Engineer: The target is the phage transcriptional regulator AlpA from Burkholderiaceae, possibly one domain of it: MANKSTPTEARLVLPQDGVSRFTQIAAFLPFSRETWRKLVRDGKAPQPIRIGDRCTVWKNADIHAWLASPNTYQVN

The starting antibody Fv, numbered sequentially along each chain, is: VH: QVQLQQSGTELVMPGASVKMSCKASGYTSIFYSIHWVKQRPGQGLEWIGSILPANGKTSHNEKFKGKATLTVDESSSTAYMQLSSLTSEDSAVYFCSRLLVFTGYLDYWGQGTSVTVSS VL: DIVLTQSPAILSVSPGERVSFSCRASQNIENYLHWYQQRTNESPRLIIKYASELVSGIPSRFSGSGSGTDFTLSINSVESEDIADYYCQQGAYYPVTFGGGTKLELK

The two are predicted to dock like this:
Amino acid sequence: MANKSTPTEARLVLPQDGVSRFTQIAAFLPFSRETWRKLVRDGKAPQPIRIGDRCTVWKNADIHAWLASPNTYQVN
Amino acid sequence: QVQLQQSGTELVMPGASVKMSCKASGYTSIFYSIHWVKQRPGQGLEWIGSILPANGKTSHNEKFKGKATLTVDESSSTAYMQLSSLTSEDSAVYFCSRLLVFTGYLDYWGQGTSVTVSS
Amino acid sequence: DIVLTQSPAILSVSPGERVSFSCRASQNIENYLHWYQQRTNESPRLIIKYASELVSGIPSRFSGSGSGTDFTLSINSVESEDIADYYCQQGAYYPVTFGGGTKLELK
């Protein structure tokens, strides 16, 4: 009995290289944007890169490193 | 060292349910999801679904919706899978494994829980 | 769902020979293809991630190559401890899927 193939659902990966905006990483974070901002401000999450006045991104490599050890992550 | 310690062998009757556990230790990141994989005797690997302990969010292979229920007790670092309405097709070894979100690979595996559904 | 097709189903080789395992994906999965070894009565063990990255603690005789849809695992000199089933797995898209496996056996 043939079934229709289901569409590929969501991606489950973030690229190893390059940068991502918060909306690209938010799907798997259990935090609100406000909680994320607090973690960044307190040096407990990766620091962003600002591209101009209106674009804030994070290096994907830094996100991956943070995810592996979030409780002990420190900037500097 | 990382450990995923699974509960022991289950001998169950057709139509019953079984609930197995996967206790995680040896790591601190809350972003490791727990994935469940089925292997029937002499057969390959089939992904069942996953749960992220940090928020309880699940994903399921459509083939296992209604069959497998995934839960977590964060305070004990233990993930659970309940299989319902068991048939002989559910006789298999069930592995838990971990995947750091965004990476896509299963870097550590439990020892497996064998389930045998008697005739 | 992304189908991973492994070939051949069985590889029979002599100790010291080079062996290659094939995995083909039904669509482009970039380098999100991972390889596992499963010895009899054991759990699977990750040996290669991201198509070609050797996992720490895995012998250097193992290597991986490929991207997109065609991937290869190689053992450049098979040892008796390498007797196992080998599976590829894609982790780019839900649902996570595995290939059907290739059994490595010694002649």
């Amino acid at each position: 009995m043939a079934n229709k193939s289901t569409p590929t659902e969501a991606r489950l990966v973030l690229p190893q290289d390059g940068v991502s905006r918060f909306t690209q990483i938010a799907a798997f974070l259990p935090f609100s944007r406000e909680t994320w901002r607090k973690l960044v401000r307190d040096g407990k999450a990766p620091q962003p890169i600002r591209i101009g006045d209106r674009c804030t991104v994070w290096k994907n490599a830094d996100i991956h490193a943070w995810l592996a050890s979030p409780n002990t992550y420190q900037v500097n | 060292q990382v450990q995923l310690q699974q509960s022991g062998t289950e001998l169950v009757m057709p139509g019953a349910s079984v609930k197995m556990s996967c206790k995680a230790s040896g790591y601190t990141s809350i972003f490791y999801s727990i994935h469940w994989v089925k292997q029937r005797p002499g057969q390959g690997l089939e992904w069942i679904g996953s749960i992220l302990p940090a928020n309880g969010k699940t994903s399921h292979n459509e083939k296992f919706k209604g069959k497998a229920t995934l839960t977590v007790d964060e305070s004990s670092s233990t993930a659970y899978m309940q299989l319902s309405s068991l048939t002989s097709e559910d006789s298999a070894v069930y592995f838990c494994s971990r995947l750091l979100v965004f990476t896509g690979y299963l870097d550590y595996w439990g020892q497996g829980t064998s389930v045998t559904v008697s005739s | 769902d992304i189908v991973l097709t492994q070939s051949p189903a069985i590889l029979s080789v002599s100790p010291g020979e080079r062996v290659s395992f094939s995995c083909r994906a039904s669509q482009n999965i970039e380098n999100y293809l991972h390889w596992y070894q499963q010895r009899t009565n054991e759990s699977p063990r990750l040996i290669i991630k991201y198509a070609s990255e050797l996992v720490s603690g895995i012998p250097s005789r193992f290597s991986g190559s490929g991207s997109g849809t065609d991937f290869t695992l190689s053992i450049n000199s098979v040892e008796s401890e390498d007797i196992a089933d080998y599976y590829c797995q894609q982790g780019a898209y839900y649902p996570v899927t595995f290939g059907g496996g290739t059994k490595l056996e010694l002649k």

Analyst: All structures and binding outcomes here are computed predictions, with no measured affinities behind them.

Engineer: What happens with heavy-chain F31N plus light-chain Y50A and Y94I?

Analyst: The variant is predicted to impair binding. Heavy-chain Phe31 in CDR-H1 lies against target Leu29, Pro30, Phe31, Trp66, Leu67 and Pro70, whereas the small, polar asparagine reaches only Leu67. Light-chain Ala50 loses target Gln16, and Ile94 packs less widely than tyrosine. Removing three aromatic rings probably costs too much buried surface.

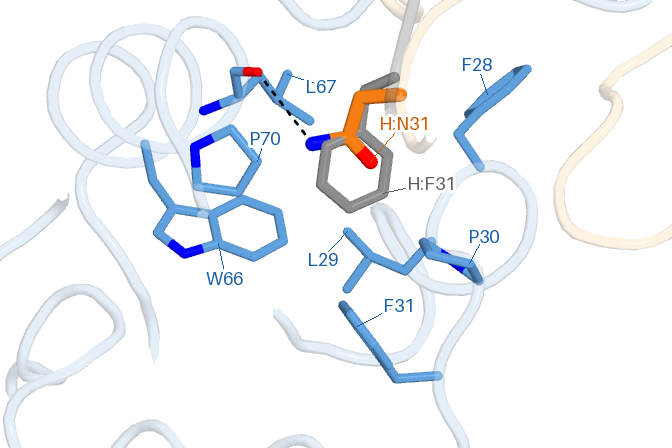
Heavy-chain F31N near target Pro30, Trp66 and Leu67, with the old side chain gray, the new one orange and target residues blue. Here and below, any dashes link polar atoms that lie close in one sampled model; only those that persist from model to model count as bonds in the text.

Engineer: How about heavy-chain A54Y with light-chain A92V and Y93F?

Analyst: This is superior by the score and becomes the best design so far. In CDR-H2, Tyr54 keeps the contact with target Pro30 and adds a hydrogen bond to the target's Phe28 backbone. In CDR-L3, Val92 retains the backbone bond to target Leu12, while Phe93 trades a hydrogen bond to target Arg11 for packing along Glu9, Ala10 and Arg11. Any of the three could contribute.

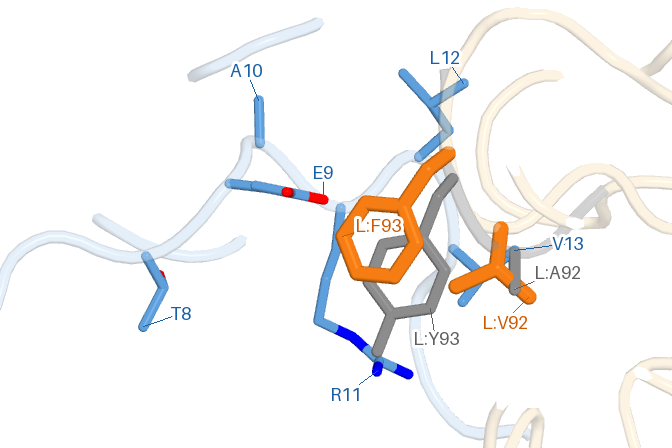
Light-chain Y93F and A92V beside target Glu9 through Val13.

Engineer: On that design, what do light-chain Y50V and F93L do?

Analyst: They are predicted to impair binding. Val50 in CDR-L2 only grazes target Gln16, and Leu93 makes little contact with the target loop around Arg11. Flat rings seem to cover these long polar side chains better than branched aliphatic groups do.

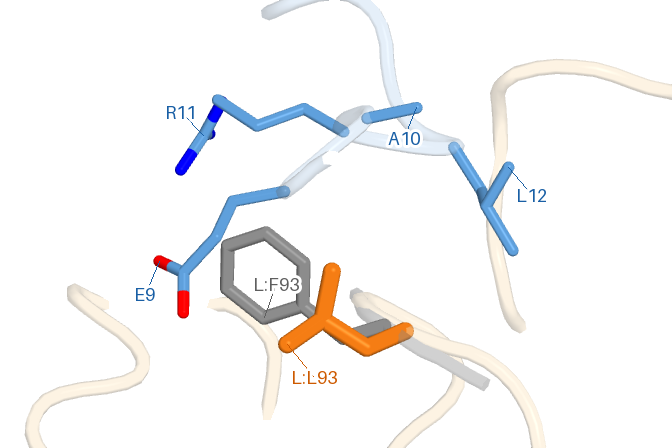
Light-chain F93L near target Glu9, Ala10, Arg11 and Leu12.

Engineer: And heavy-chain Y54H with light-chain V92A?

Analyst: That pair is inferior by the score. His54 still meets target Pro30 but lacks the bond to the target's Phe28 backbone. Ala92 keeps its backbone bond to target Leu12, which needs no particular side chain. The lost bond or the reduced nonpolar bulk may be responsible.

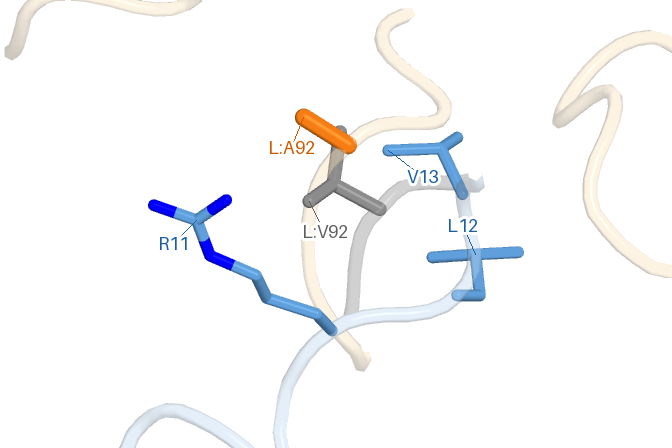
Light-chain V92A alongside target Arg11, Leu12 and Val13.

Engineer: What if two glycines change, with heavy-chain G104V and light-chain G91Q?

Analyst: Binding is predicted to be greatly impaired. Val104 in CDR-H3 gains packing on target Val13, but Gln91 finds no stable partner. The light chain also loses its Glu30 salt bridge to target Arg11 and its Val92 backbone bond to target Leu12. Added bulk may push the target loop out of place.

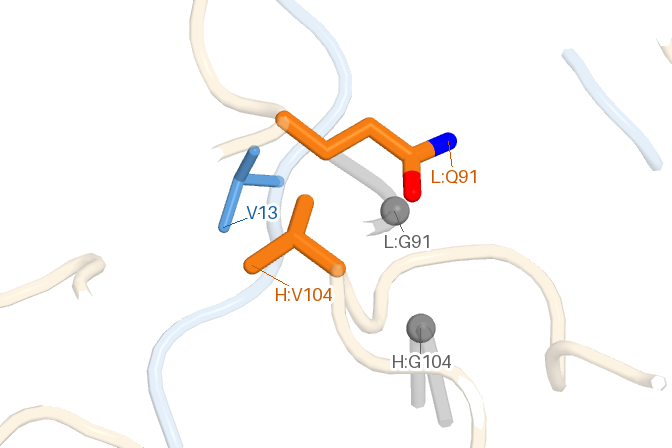
Heavy-chain G104V and light-chain G91Q around target Val13.

Engineer: What comes of heavy-chain F102V and light-chain V96P?

Analyst: They are predicted to improve binding, giving a new best design so far. Val102 in CDR-H3 preserves the backbone bond to target Leu14 and packing on Leu14, Phe28 and Leu67, exchanging Val13 and Ile25 for His64. Pro96 reaches target Leu12, which valine did not steadily touch. Light-chain Glu53 and Tyr94 also gain hydrogen bonds to target Gln16 and Ala10, respectively. The compact side chains may let both chains settle more closely.

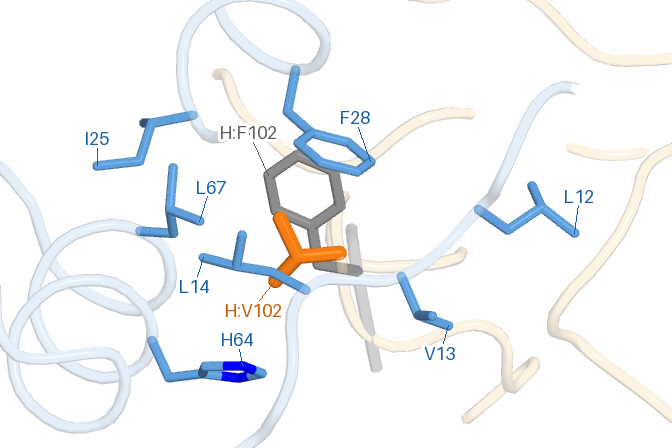
Heavy-chain F102V among target Leu14, Ile25, Phe28, His64 and Leu67.

Engineer: From there, how do heavy-chain S29R and light-chain Y32I fare?

Analyst: They are far inferior by the score. Ser29 in CDR-H1 bonds to the target's Leu67 backbone and touches Pro70, while the long arginine holds neither. Heavy-chain Phe31 loses some packing too. In CDR-L1, Ile32 only brushes target Val13, where tyrosine packed. The damage could come from either site.

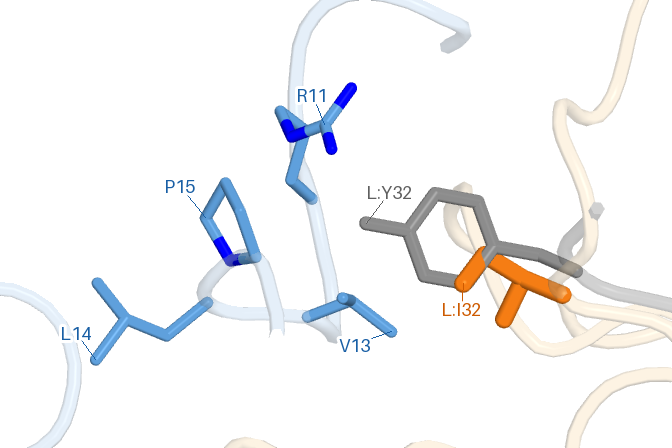
Light-chain Y32I near target Val13, Leu14 and Pro15.

Engineer: What about heavy-chain L52R with light-chain F93Y and P96V?

Analyst: The combination is predicted to impair binding. Arg52 in CDR-H2 makes only glancing contacts, as leucine did, so it adds charge without an evident partner. Tyr93 regains its hydrogen bond to target Arg11, and Val96 still packs on target Leu12. Heavy-chain Ser29 loses its contacts, but the edited sites offer little explanation.

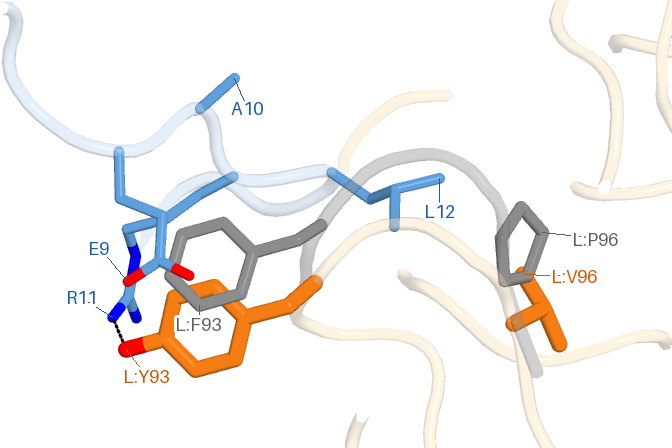
Light-chain F93Y and P96V beside target Glu9 through Leu12.

Engineer: Suppose we take heavy-chain F31L with light-chain V92P and F93L.

Analyst: This variant is far inferior by the score, and its placement on the target is too uncertain to read contacts from. Proline lacks a backbone NH, which could break position 92's bond to target Leu12, and both leucines replace rings that pack against the target. Those explanations remain inferences.

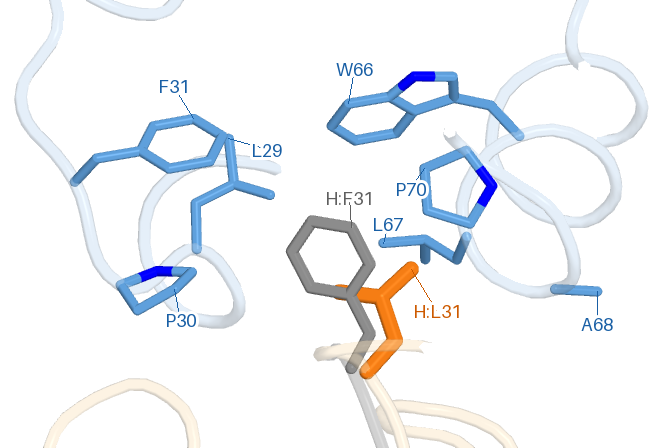
Heavy-chain F31L laid onto the earlier design's pose, near target Pro30, Trp66 and Leu67.

Engineer: What is the result of light-chain Y32H and F93Y?

Analyst: Predicted binding is impaired. His32 still packs on target Val13, though with a more polar ring. Tyr93 bonds to target Arg11 but loses packing on Glu9, and heavy-chain Ser29 lets go of the target. An extra hydrogen bond need not pay off, perhaps because water competes for the same groups.

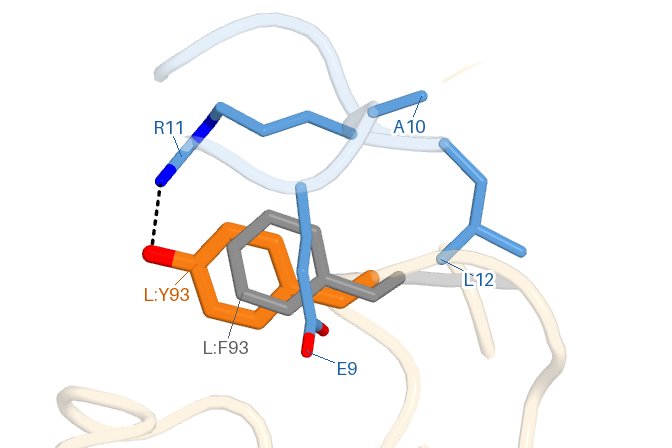
Light-chain F93Y next to target Glu9, Ala10 and Arg11.

Engineer: And heavy-chain Y54H together with light-chain E53Q and P96V?

Analyst: By the score, it is inferior to the best design so far. His54 keeps the contact with target Pro30, but Gln53 loses the hydrogen bond to target Gln16, and Val96 scarcely reaches target Leu12. Charged glutamate may be the better acceptor, and proline's rigidity may help position CDR-L3.

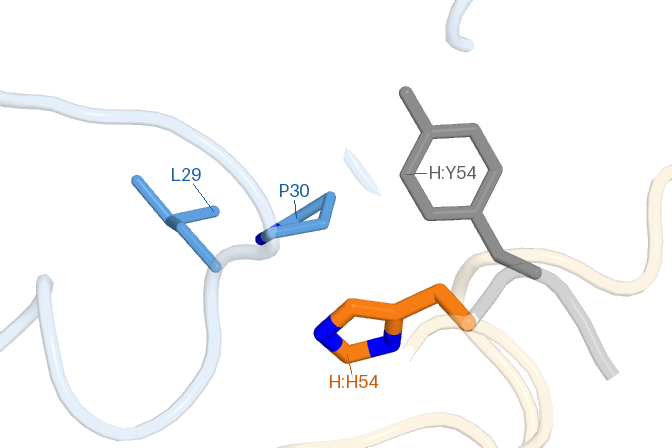
Heavy-chain Y54H beside target Leu29 and Pro30.

Engineer: Where do heavy-chain N55H and light-chain Y50N lead?

Analyst: They are predicted to impair binding severely. His55 in CDR-H2 gains a bond to the target's Leu29 backbone and packs on Leu29 and Pro30. However, Asn50 keeps little of tyrosine's contact with target Gln16, the antibody shifts, and heavy-chain Ser29 and Phe31 lose contacts. The local gain seems to be outweighed.

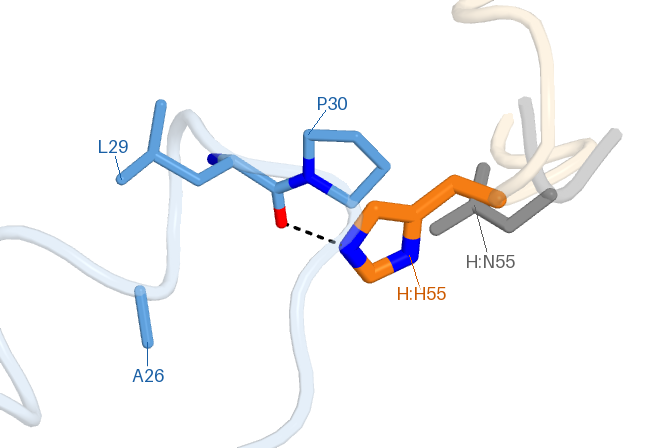
Heavy-chain N55H near target Leu29 and Pro30, with the old binder laid onto the new pose.

Engineer: What follows from heavy-chain T103I and light-chain Y32D?

Analyst: The result is far inferior by the score. Asp32 loses target Val13, a nonpolar neighbor poorly suited to a charge. The antibody shifts, and the backbone of Ile103 in CDR-H3, where threonine had only slight contacts, bonds to target Arg11. That arginine loses its salt bridge to light-chain Glu30, so the new bond appears to belong to a poorer arrangement.

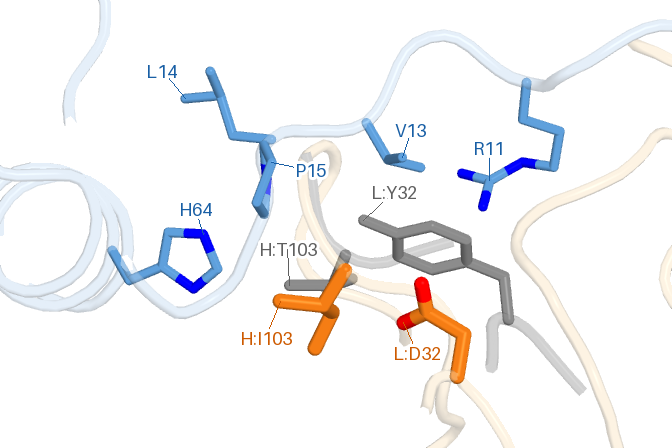
Heavy-chain T103I and light-chain Y32D near target Arg11, Val13 and His64.

Engineer: How does heavy-chain S29T with light-chain Y32R compare?

Analyst: It is predicted to impair binding greatly, and no reliable bound arrangement emerges. Arg32 would replace the ring on target Val13 with a positive charge near target Arg11, which may be unfavorable. Threonine keeps serine's hydroxyl, but its extra methyl cannot be ruled out as a cause.

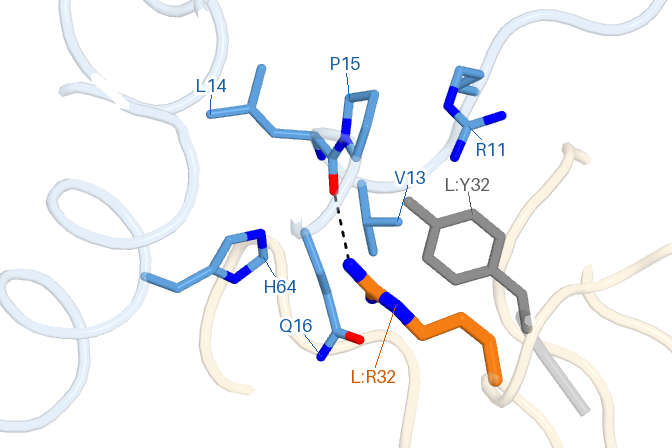
Light-chain Y32R near target Arg11, Val13 and Gln16.

Engineer: What about heavy-chain Y54V with light-chain Y32A?

Analyst: The pair is predicted to improve binding and becomes the best design so far. Val54 maintains nonpolar packing on target Pro30, although Ala32 hardly touches target Val13. In the heavy chain, Ser29 gives up its contacts and Phe31 leaves target Pro70, while Ile30 gains target Val75 and Phe31 gains target Thr72. Smaller side chains may permit this repacking, but the edits' shares cannot be separated.

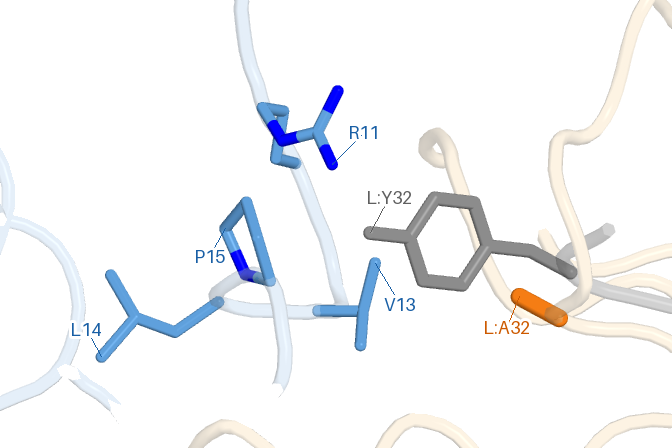
Light-chain Y32A beside target Arg11, Val13 and Pro15.

Engineer: With those kept, what do heavy-chain K57Y and light-chain G91S do?

Analyst: They are inferior by the score. Tyr57 in CDR-H2 reaches target Asn3 and Lys4, where lysine only grazed Ala27, and Ser91 packs on target Leu12. These added contacts don't explain the decline, though the target's N-terminus may be too mobile to help, and position 91 may need glycine's flexibility.

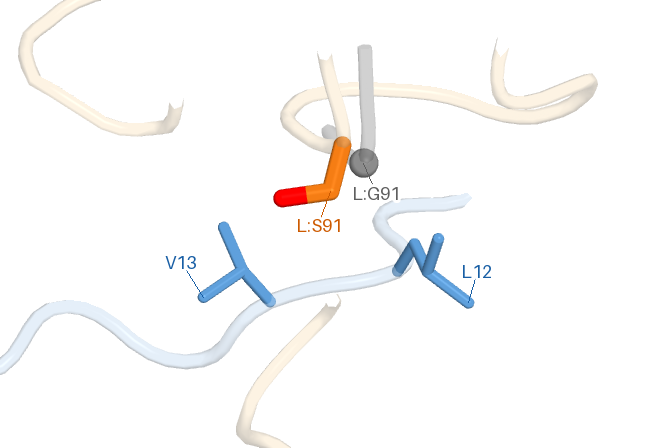
Light-chain G91S next to target Leu12 and Val13.

Engineer: And light-chain V92L with P96E?

Analyst: Predicted binding is sharply impaired. Leu92 keeps the backbone bond to target Leu12 and adds packing on Arg11, but Glu96 loses proline's contact with Leu12. Light-chain Asn31 loses a bond to target Gln16, and CDR-H1 returns to its earlier contacts. A charge beside the target's leucine is a plausible cause.

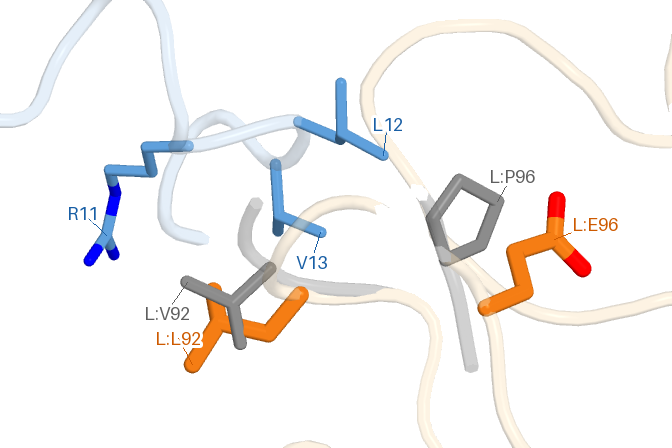
Light-chain V92L and P96E around target Arg11, Leu12 and Val13.

Engineer: Which design comes out best overall?

Analyst: The one carrying heavy-chain A54V and F102V with light-chain Y32A, A92V, Y93F and V96P. It is far superior to the start by the score, with a confidently predicted interface: VH: QVQLQQSGTELVMPGASVKMSCKASGYTSIFYSIHWVKQRPGQGLEWIGSILPVNGKTSHNEKFKGKATLTVDESSSTAYMQLSSLTSEDSAVYFCSRLLVVTGYLDYWGQGTSVTVSS VL: DIVLTQSPAILSVSPGERVSFSCRASQNIENALHWYQQRTNESPRLIIKYASELVSGIPSRFSGSGSGTDFTLSINSVESEDIADYYCQQGVFYPPTFGGGTKLELK

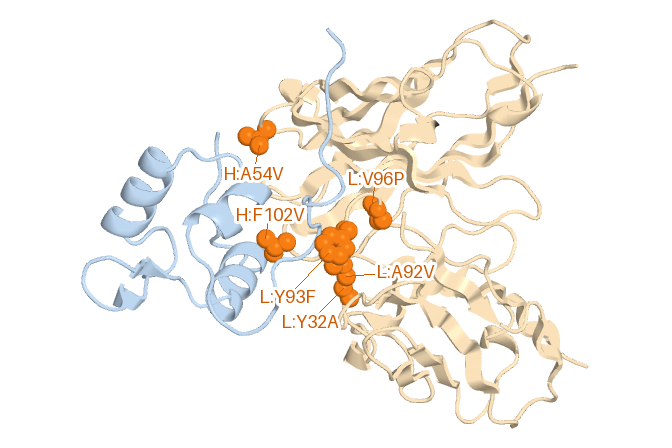
The final complex, with the target pale blue, the binder pale orange and side chains that differ from the start as orange spheres.

Engineer: What does this target want from a binder?

Analyst: The predictions favor nonpolar cover for the target's hydrophobic patch. Heavy-chain Phe31 spreads its ring over target Leu29, Pro30, Phe31, Trp66 and Leu67. Heavy-chain Leu100, Val101 and Val102 converge on target Leu67, and a compact Val54 suffices against target Pro30.

They also favor backbone pairing along the target's N-terminal loop, with light-chain Tyr94 bonding to Ala10, light-chain Val92 to Leu12 and heavy-chain Val102 to Leu14. In the light chain, Pro96 supplies nonpolar contact with target Leu12, aromatic Phe93 and acidic Glu30 engage target Arg11, and Tyr50 with polar Asn31 and Glu53 surrounds target Gln16. Alanine is enough at light-chain position 32.

Since the edits come in groups, the cautions are tentative. The predictions disfavor losing the rings at heavy-chain 31 or light-chain 50 and 93, enlarging the glycines at heavy-chain 104 or light-chain 91, placing proline at light-chain 92, and putting charges at light-chain 32 or 96, beside target Val13 and Leu12.